# Side-chain swaps in an antibody Fv against a Bifidobacterium regulator

The target was a putative transcription regulator from Bifidobacterium subtile.

Target sequence: MHAARMSVRHGEYCPLDCTLGILSGKWKSIIVCRLMHEPLHFGEIHRSIPSCPKRTLAMQLAELEEDGIVARQVEHEGAVIRTRHSLTESGASLATIVRQMDEWGMEYLSRLSTLPDKTVQAA

Starting Fv, with heavy (HC) and light (LC) chains each numbered sequentially: VH: QVQLKESGPGLVAPSQSLSITCTVSGFDLSESLINWIRQPPGKGLEWLGMIFSRKITNYNSALKSRLSITKDNSKSQVFLKMNSLQTDDTARYYCARGYILFIPPEDSYYWGQGTLVTVSA VL: DIQMTQTTSSLSASLGDRVTISCRASHDIDNNLNWYQQKPDGTLKLLIYYADTLKSGVPSRFSGSGSGTDYSLTISNLEQEDVATYFCQQDYLLRWTFGGGTKLEIK

Here is the predicted structure of the unmutated complex.
Amino acid sequence: MHAARMSVRHGEYCPLDCTLGILSGKWKSIIVCRLMHEPLHFGEIHRSIPSCPKRTLAMQLAELEEDGIVARQVEHEGAVIRTRHSLTESGASLATIVRQMDEWGMEYLSRLSTLPDKTVQAA
Amino acid sequence: QVQLKESGPGLVAPSQSLSITCTVSGFDLSESLINWIRQPPGKGLEWLGMIFSRKITNYNSALKSRLSITKDNSKSQVFLKMNSLQTDDTARYYCARGYILFIPPEDSYYWGQGTLVTVSA
Amino acid sequence: DIQMTQTTSSLSASLGDRVTISCRASHDIDNNLNWYQQKPDGTLKLLIYYADTLKSGVPSRFSGSGSGTDYSLTISNLEQEDVATYFCQQDYLLRWTFGGGTKLEIK
Repeated sequence: MHAARMSVRHGEYCPLDCTLGILSGKWKSIIVCRLMHEPLHFGEIHRSIPSCPKRTLAMQLAELEEDGIVARQVEHEGAVIRTRHSLTESGASLATIVRQMDEWGMEYLSRLSTLPDKTVQAA
Repeated sequence: QVQLKESGPGLVAPSQSLSITCTVSGFDLSESLINWIRQPPGKGLEWLGMIFSRKITNYNSALKSRLSITKDNSKSQVFLKMNSLQTDDTARYYCARGYILFIPPEDSYYWGQGTLVTVSA
Repeated sequence: DIQMTQTTSSLSASLGDRVTISCRASHDIDNNLNWYQQKPDGTLKLLIYYADTLKSGVPSRFSGSGSGTDYSLTISNLEQEDVATYFCQQDYLLRWTFGGGTKLEIK
């Protein structure tokens, strides 16, 4: 159950701590985004996040699997064995929240870019 | 198939306003960020700005007082307006799809063919 | 806005040569750097994204490198089809800025 995992792995006192804990890690939110529309093989995910070292990607995918967000499936393409990753039902619902966070971020950056001073790092 | 196509006036007199329409197909405009870029003849590329939504727009700082970017998701159209044209605004104007949350940059960036706008008396 | 500088505006080389085109950003752009090829007919083609990642279908003789503010595009074994203008472009934090372009000619 999610509550038991939250107690053991993520957050103690509020469900928000659980959510932030599940997404903790530099690339977990991006991994969830990349899996939104279709399952992807490990190599495809890595090519879509080239800044993420392969070892780190494997670890963060394993953590997302442990938390019930990503499912892993072994596939055979002739003699080649590949792993395919997909969002679970819980992962798909979490992805909707991540999309809203991204839109909030875009609006935030838009407001910063309209300011006339030097507080905007990206300008 | 993902396509973007610019439609503009071709020839505009100095001091007038420019209006260009970017019509898109093959993707959901409501989930997509669209950029405007221009290239004067024989010169480099200059980013003009972008729109994702009414609340989410950015403009080239040097040009922003003359620019307005809007869109109509139901018509799959994005609109560029530029005021107070001068001859050095003569350029090929492009719309280009940009950032999409769930698509890597390799697959998200598509450019229109561009439309030439000449500013001349 | 972040300025992008390509100090070499034109470059002439022979078939089979190796050339390097440099691009410098006014601020650290955290490898958010793309390279485009513009053919003489005006069409634009993405070659490299995220500083060093080759787009699918682009020949392996193209490569990108760099970090922070200093980036480069290398073309090995120049071919006649490589006659074009090459632009660097930063896309950091939803703003785009282009370098001035480097026109490559083959004698």

Every structure and binding effect described here was computed rather than measured.

## 1. HC E31->R + HC T57->I + LC L93->Y

HC E31 formed a salt bridge with target R99, the HC T57 backbone hydrogen-bonded to target S110, and LC L93 rested against target L109. Predicted affinity fell, leaving the starting design as the running best.

HC R31 put a positive charge beside target R99, HC I57 only grazed target S110, and LC Y93 still met target L109. Turning attraction into repulsion was the likeliest cost, though it was not tested alone.

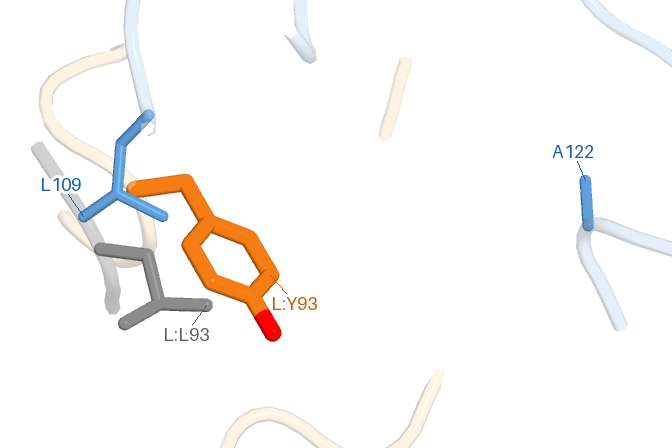
LC L93->Y, with the old side chain gray, the new one orange, and target L109 and A122 blue. Each close-up shows one of several predicted models, with close polar atoms joined by dashes; the text goes by what most predictions agree on, which may be fewer bonds.

## 2. HC F52->Y + HC L101->H + LC Y92->N

HC F52 lay against target E103 and M106. HC L101 touched target C33, M36, R99 and D102, its backbone bonding to R34, while LC Y92 had no lasting contact. Computed binding went up, and this variant became the running best.

In a shifted pose, HC Y52 hydrogen-bonded to target E103, and HC H101 bonded to target D102 and reached I30. HC Y99 moved its hydrogen bond from target D102 to R34. Rings that donate hydrogen bonds probably suited this acidic helix face, but no single swap could be credited.

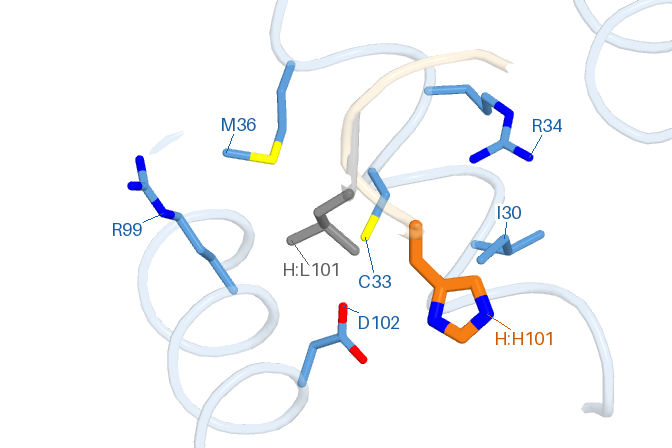
HC L101->H with target I30, C33, R34, M36, R99 and D102.

## 3. HC I103->L + LC D91->Q + LC L93->I

HC I103 brushed target H37, LC L93 now only skimmed target M106, and LC D91 lacked a stable partner. The modelled interface improved, and all three swaps were carried forward.

The new side chains added no contacts, although LC Y49 settled against target P50. An indirect adjustment of the loops was possible, but the contacts gave no clear explanation.

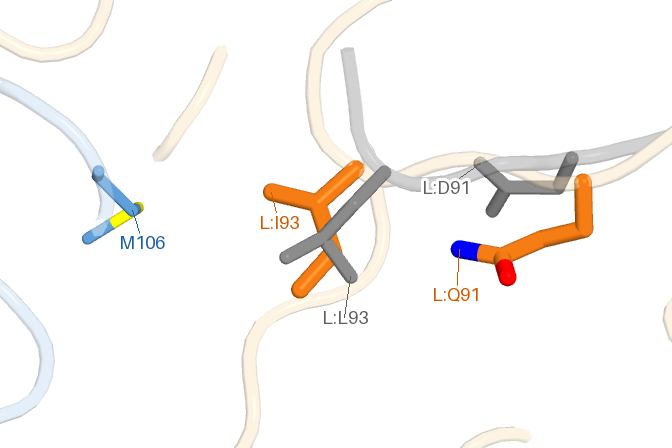
LC L93->I and LC D91->Q with target M106.

## 4. HC N58->D + LC T53->V + LC L54->Y

HC N58 hydrogen-bonded to target S113, LC T53 touched target P50, and the LC L54 backbone bonded to target R47. The combination was predicted to be harmful and was dropped.

Each new residue kept its predecessor's contact. Elsewhere, LC L94 gained target S110 and LC Y49 lost target P50. That loss may have mattered, since it undid the gain seen in variant 3.

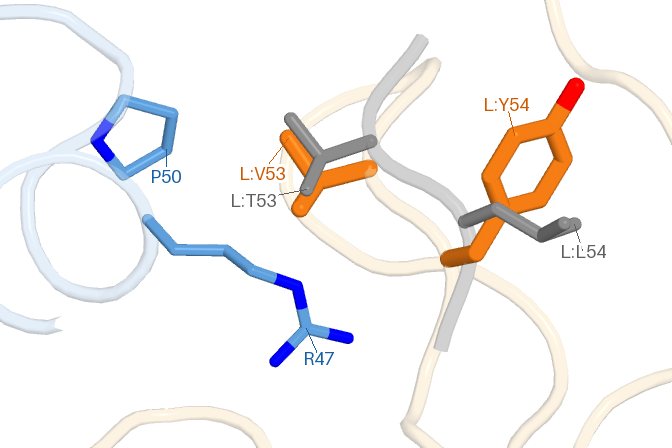
LC T53->V and LC L54->Y with target R47 and P50.

## 5. HC F102->I + HC L103->V + LC Y50->I

HC F102 lay on target C33 and R99, with a backbone bond to H37. HC L103 made no consistent contact, and LC Y50 covered target P50. Predicted affinity held roughly level, so the running best stood.

HC I102 touched target C33, M36 and R99, and LC I50 stayed on target P50, suggesting that aliphatic groups could stand in for these rings. HC H101 lost its bond to target D102, perhaps offset by HC Y52 bonding to target R99 and HC I100 meeting target M106.

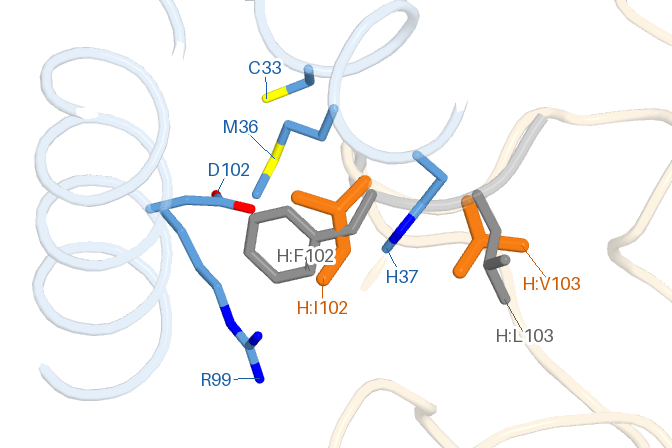
HC F102->I and HC L103->V with target C33, M36, H37 and R99.

## 6. HC Y99->D + HC H101->I + LC I93->A

HC Y99 leaned on and hydrogen-bonded to target R34. HC H101 touched target I30 and bonded to D102 and R34, while LC I93 grazed target M106. The swaps were predicted to be harmless but brought no gain and were not kept.

HC D99 lost steady contact, and LC A93 just reached target L109. HC I101 fitted against target I30, C33 and D102, retaining the backbone bond to R34. Nonpolar packing may have compensated for the missing side-chain hydrogen bonds.

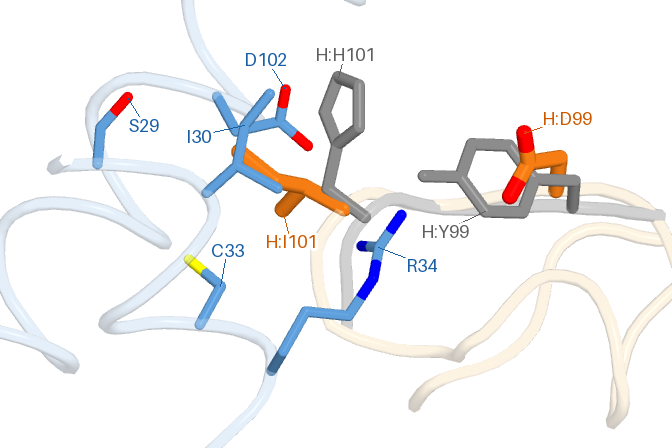
HC H101->I and HC Y99->D with target I30, C33, R34 and D102.

## 7. HC T57->A + HC E106->Q + LC Y49->L

HC T57 lightly touched target S110, and HC E106 formed a salt bridge with target R47. LC Y49, a framework residue, bonded to that arginine's backbone and lay against target P50. Computed binding went down sharply, and the running best was unchanged.

HC A57 still brushed target S110, HC Q106 traded the salt bridge for a bond to the target R47 backbone, and LC L49 disengaged. The pose moved, separating HC H101 from target D102. A weakened hold on target R47 from both chains was the probable cause.

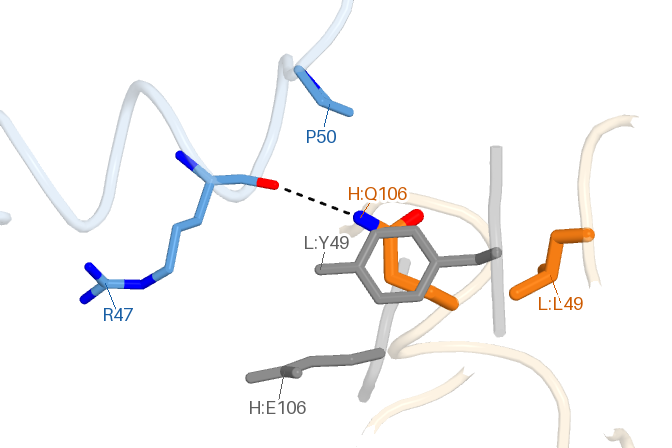
HC E106->Q and LC Y49->L with target R47 and P50.

## 8. HC P104->L

HC P104, in CDR-H3, made only glancing contact with target R34 and S48. Predicted affinity rose, making this the running best.

HC L104 nestled against target R34 and L40, while HC F102 picked up target M36 and LC L94 gained target S110. The gain belonged to this lone swap. Leucine probably filled space beyond proline's reach, where arginine's hydrocarbon stem and a neighboring leucine could offer nonpolar surface.

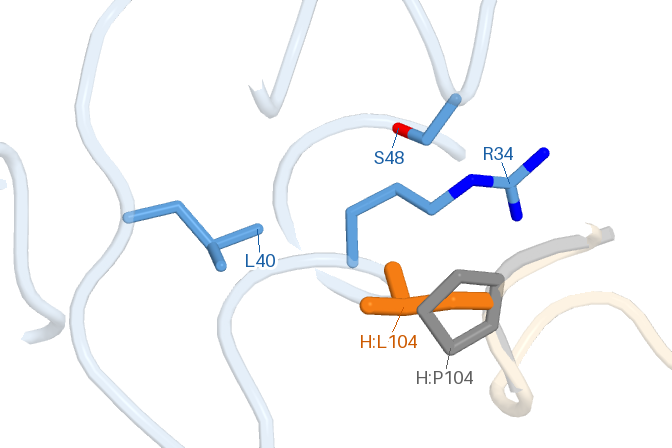
HC P104->L with target R34, L40 and S48.

## 9. HC K55->H

HC K55, in CDR-H2, rested against target E107. Computed binding stayed about the same, and the running best kept its lysine.

Histidine made the same contact. Lysine had formed no salt bridge there, which may explain why its charge was dispensable.

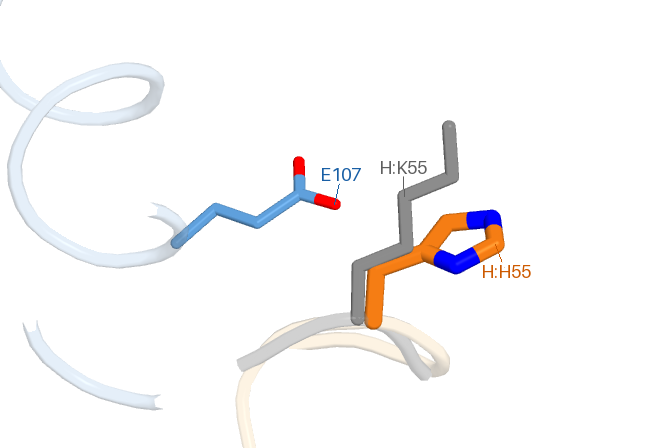
HC K55->H with target E107.

## 10. HC Y52->L + HC F102->Y + LC Y50->W

HC Y52 bonded to target E103 and touched M106, HC F102 sat on target M36 and R99, and LC Y50 covered target P50 and S51. The modelled interface deteriorated severely, and the variant was discarded.

No reliable pose emerged, so new contacts could not be read. Removing one ring while enlarging two others might have spoiled the fit, but this remained a guess.

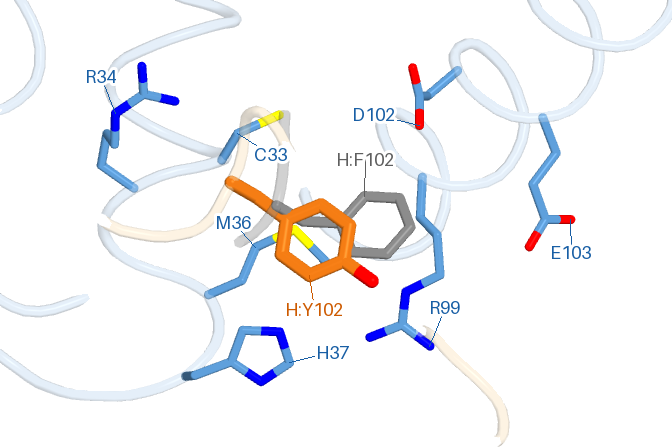
HC F102->Y with target C33, M36, H37 and R99.

## 11. HC L104->I + LC Y50->W + LC L94->E

HC L104 contacted target R34 and L40, LC Y50 met target P50 and S51, and LC L94 lay along target L109 and S110. Predicted affinity fell steeply, and none of the swaps was kept.

The binder repositioned, with HC I104 on target S48, LC W50 spanning target P50, A122 and A123, and LC E94 merely skimming target S113. Losing both leucines' packing probably hurt. Tryptophan's bulk, shared with variant 10, was another suspect.

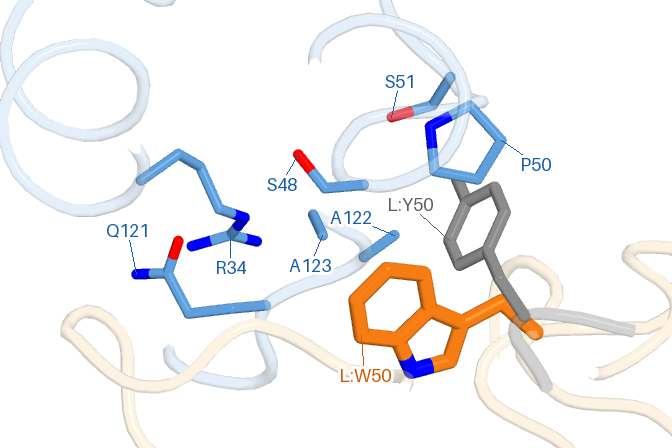
LC Y50->W with target P50, S51, A122 and A123.

## 12. HC I100->L + LC L94->T + LC R95->I

HC I100 grazed target M106, LC L94 pressed against target L109 and S110, and LC R95 brushed target S113. Together the swaps were predicted to be harmful, so the running best remained.

HC L100 packed more fully against target M106, but neither LC T94 nor LC I95 held a contact. Threonine was probably too short and polar to replace leucine beside target L109.

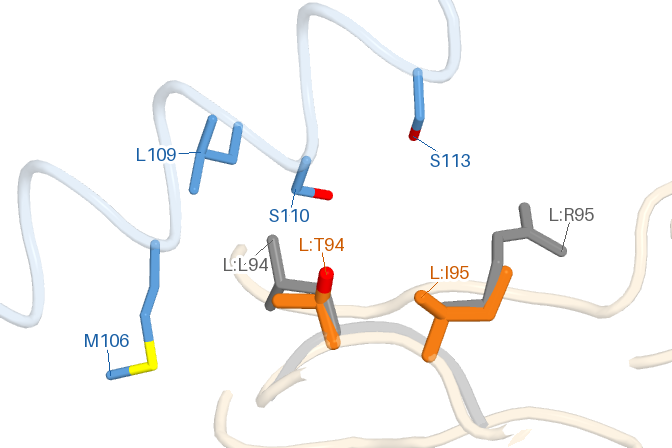
LC L94->T and LC R95->I with target M106, L109, S110 and S113.

## 13. HC Y99->R + HC P105->E + LC Y50->N

HC Y99 hydrogen-bonded to target R34, HC P105 sat against target S48, and LC Y50 lay over target P50 and S51. Computed binding went down by a wide margin, and the variant was set aside.

HC R99 brought a like charge near target R34, HC E105 scarcely reached target S48, and LC N50 retained only target P50. In the altered pose, HC L104 left target R34 and HC H101 left target D102. Repulsion seemed likelier to blame than losing HC Y99 itself, since variant 6 had tolerated aspartate there.

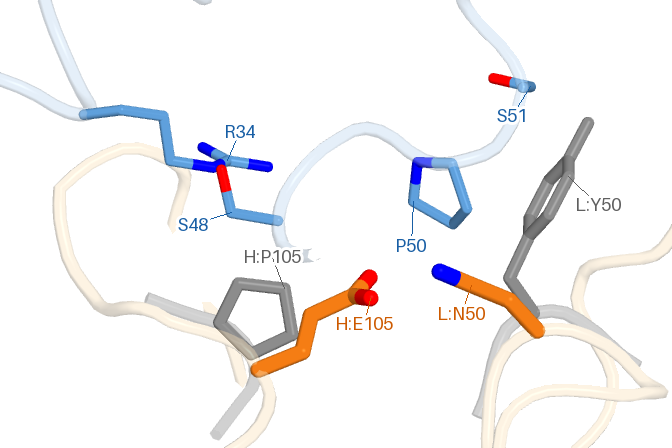
LC Y50->N and HC P105->E with target R34, S48, P50 and S51.

## 14. HC E31->N + HC F102->L + LC L94->V

HC E31 paired its charge with target R99, HC F102 touched target M36 and R99, and LC L94 met target L109 and S110. The modelled interface deteriorated greatly, leaving the running best in place.

HC N31 made only a hydrogen bond to target R99. HC L102 kept the old packing partners, and LC V94 touched target M106 and L109. HC H101 lost its bond to target D102, HC L104 left target R34, and LC T53 left target P50. The missing salt bridge was a plausible contributor, echoing variant 1.

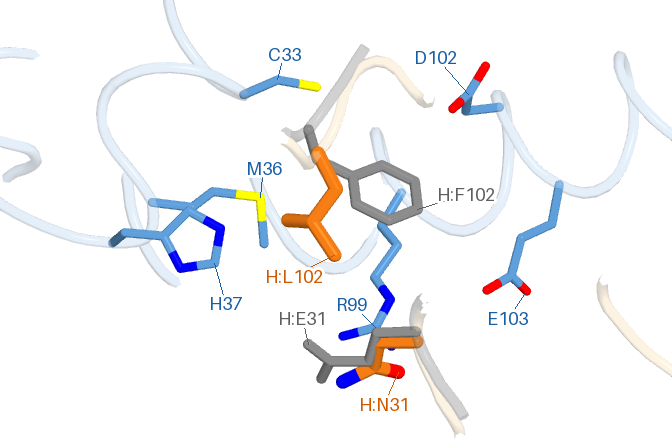
HC F102->L and HC E31->N with target M36, H37 and R99.

## What the predictions favored

Variant 8 was the overall best, with a confidently modelled interface and predicted binding far better than the start's. It carried HC F52->Y + HC L101->H + HC I103->L + HC P104->L + LC D91->Q + LC Y92->N + LC L93->I.

Final sequence: VH: QVQLKESGPGLVAPSQSLSITCTVSGFDLSESLINWIRQPPGKGLEWLGMIYSRKITNYNSALKSRLSITKDNSKSQVFLKMNSLQTDDTARYYCARGYIHFLLPEDSYYWGQGTLVTVSA VL: DIQMTQTTSSLSASLGDRVTISCRASHDIDNNLNWYQQKPDGTLKLLIYYADTLKSGVPSRFSGSGSGTDYSLTISNLEQEDVATYFCQQQNILRWTFGGGTKLEIK

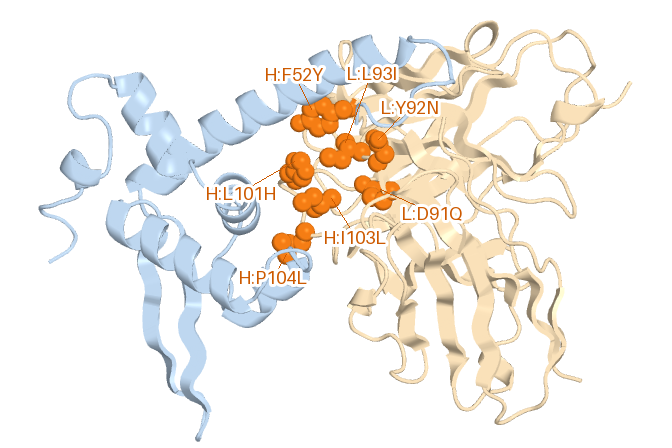
The final complex, with the target pale blue, the binder pale orange, and side chains that differ from the start as orange spheres.

The predictions favored acidic side chains at HC 31 and HC 106, facing target R99 and R47, with LC Y49 also holding the latter's backbone. Hydrogen-bonding rings at HC 52 and HC 101 suited target E103 and D102, although isoleucine was tolerated at HC 101.

For packing, they favored leucine at HC 104 against target R34 and L40, the only gain traced to a single swap, and leucine at LC 94 against target L109. HC 102, on target M36 and R99, and LC 50, on target P50, accepted their original rings or isoleucine.

On the evidence of combined swaps, the predictions disfavored positive charge beside target R34 or R99, neutral replacements for either salt-bridging glutamate, polar side chains at LC 94, and tryptophan at LC 50.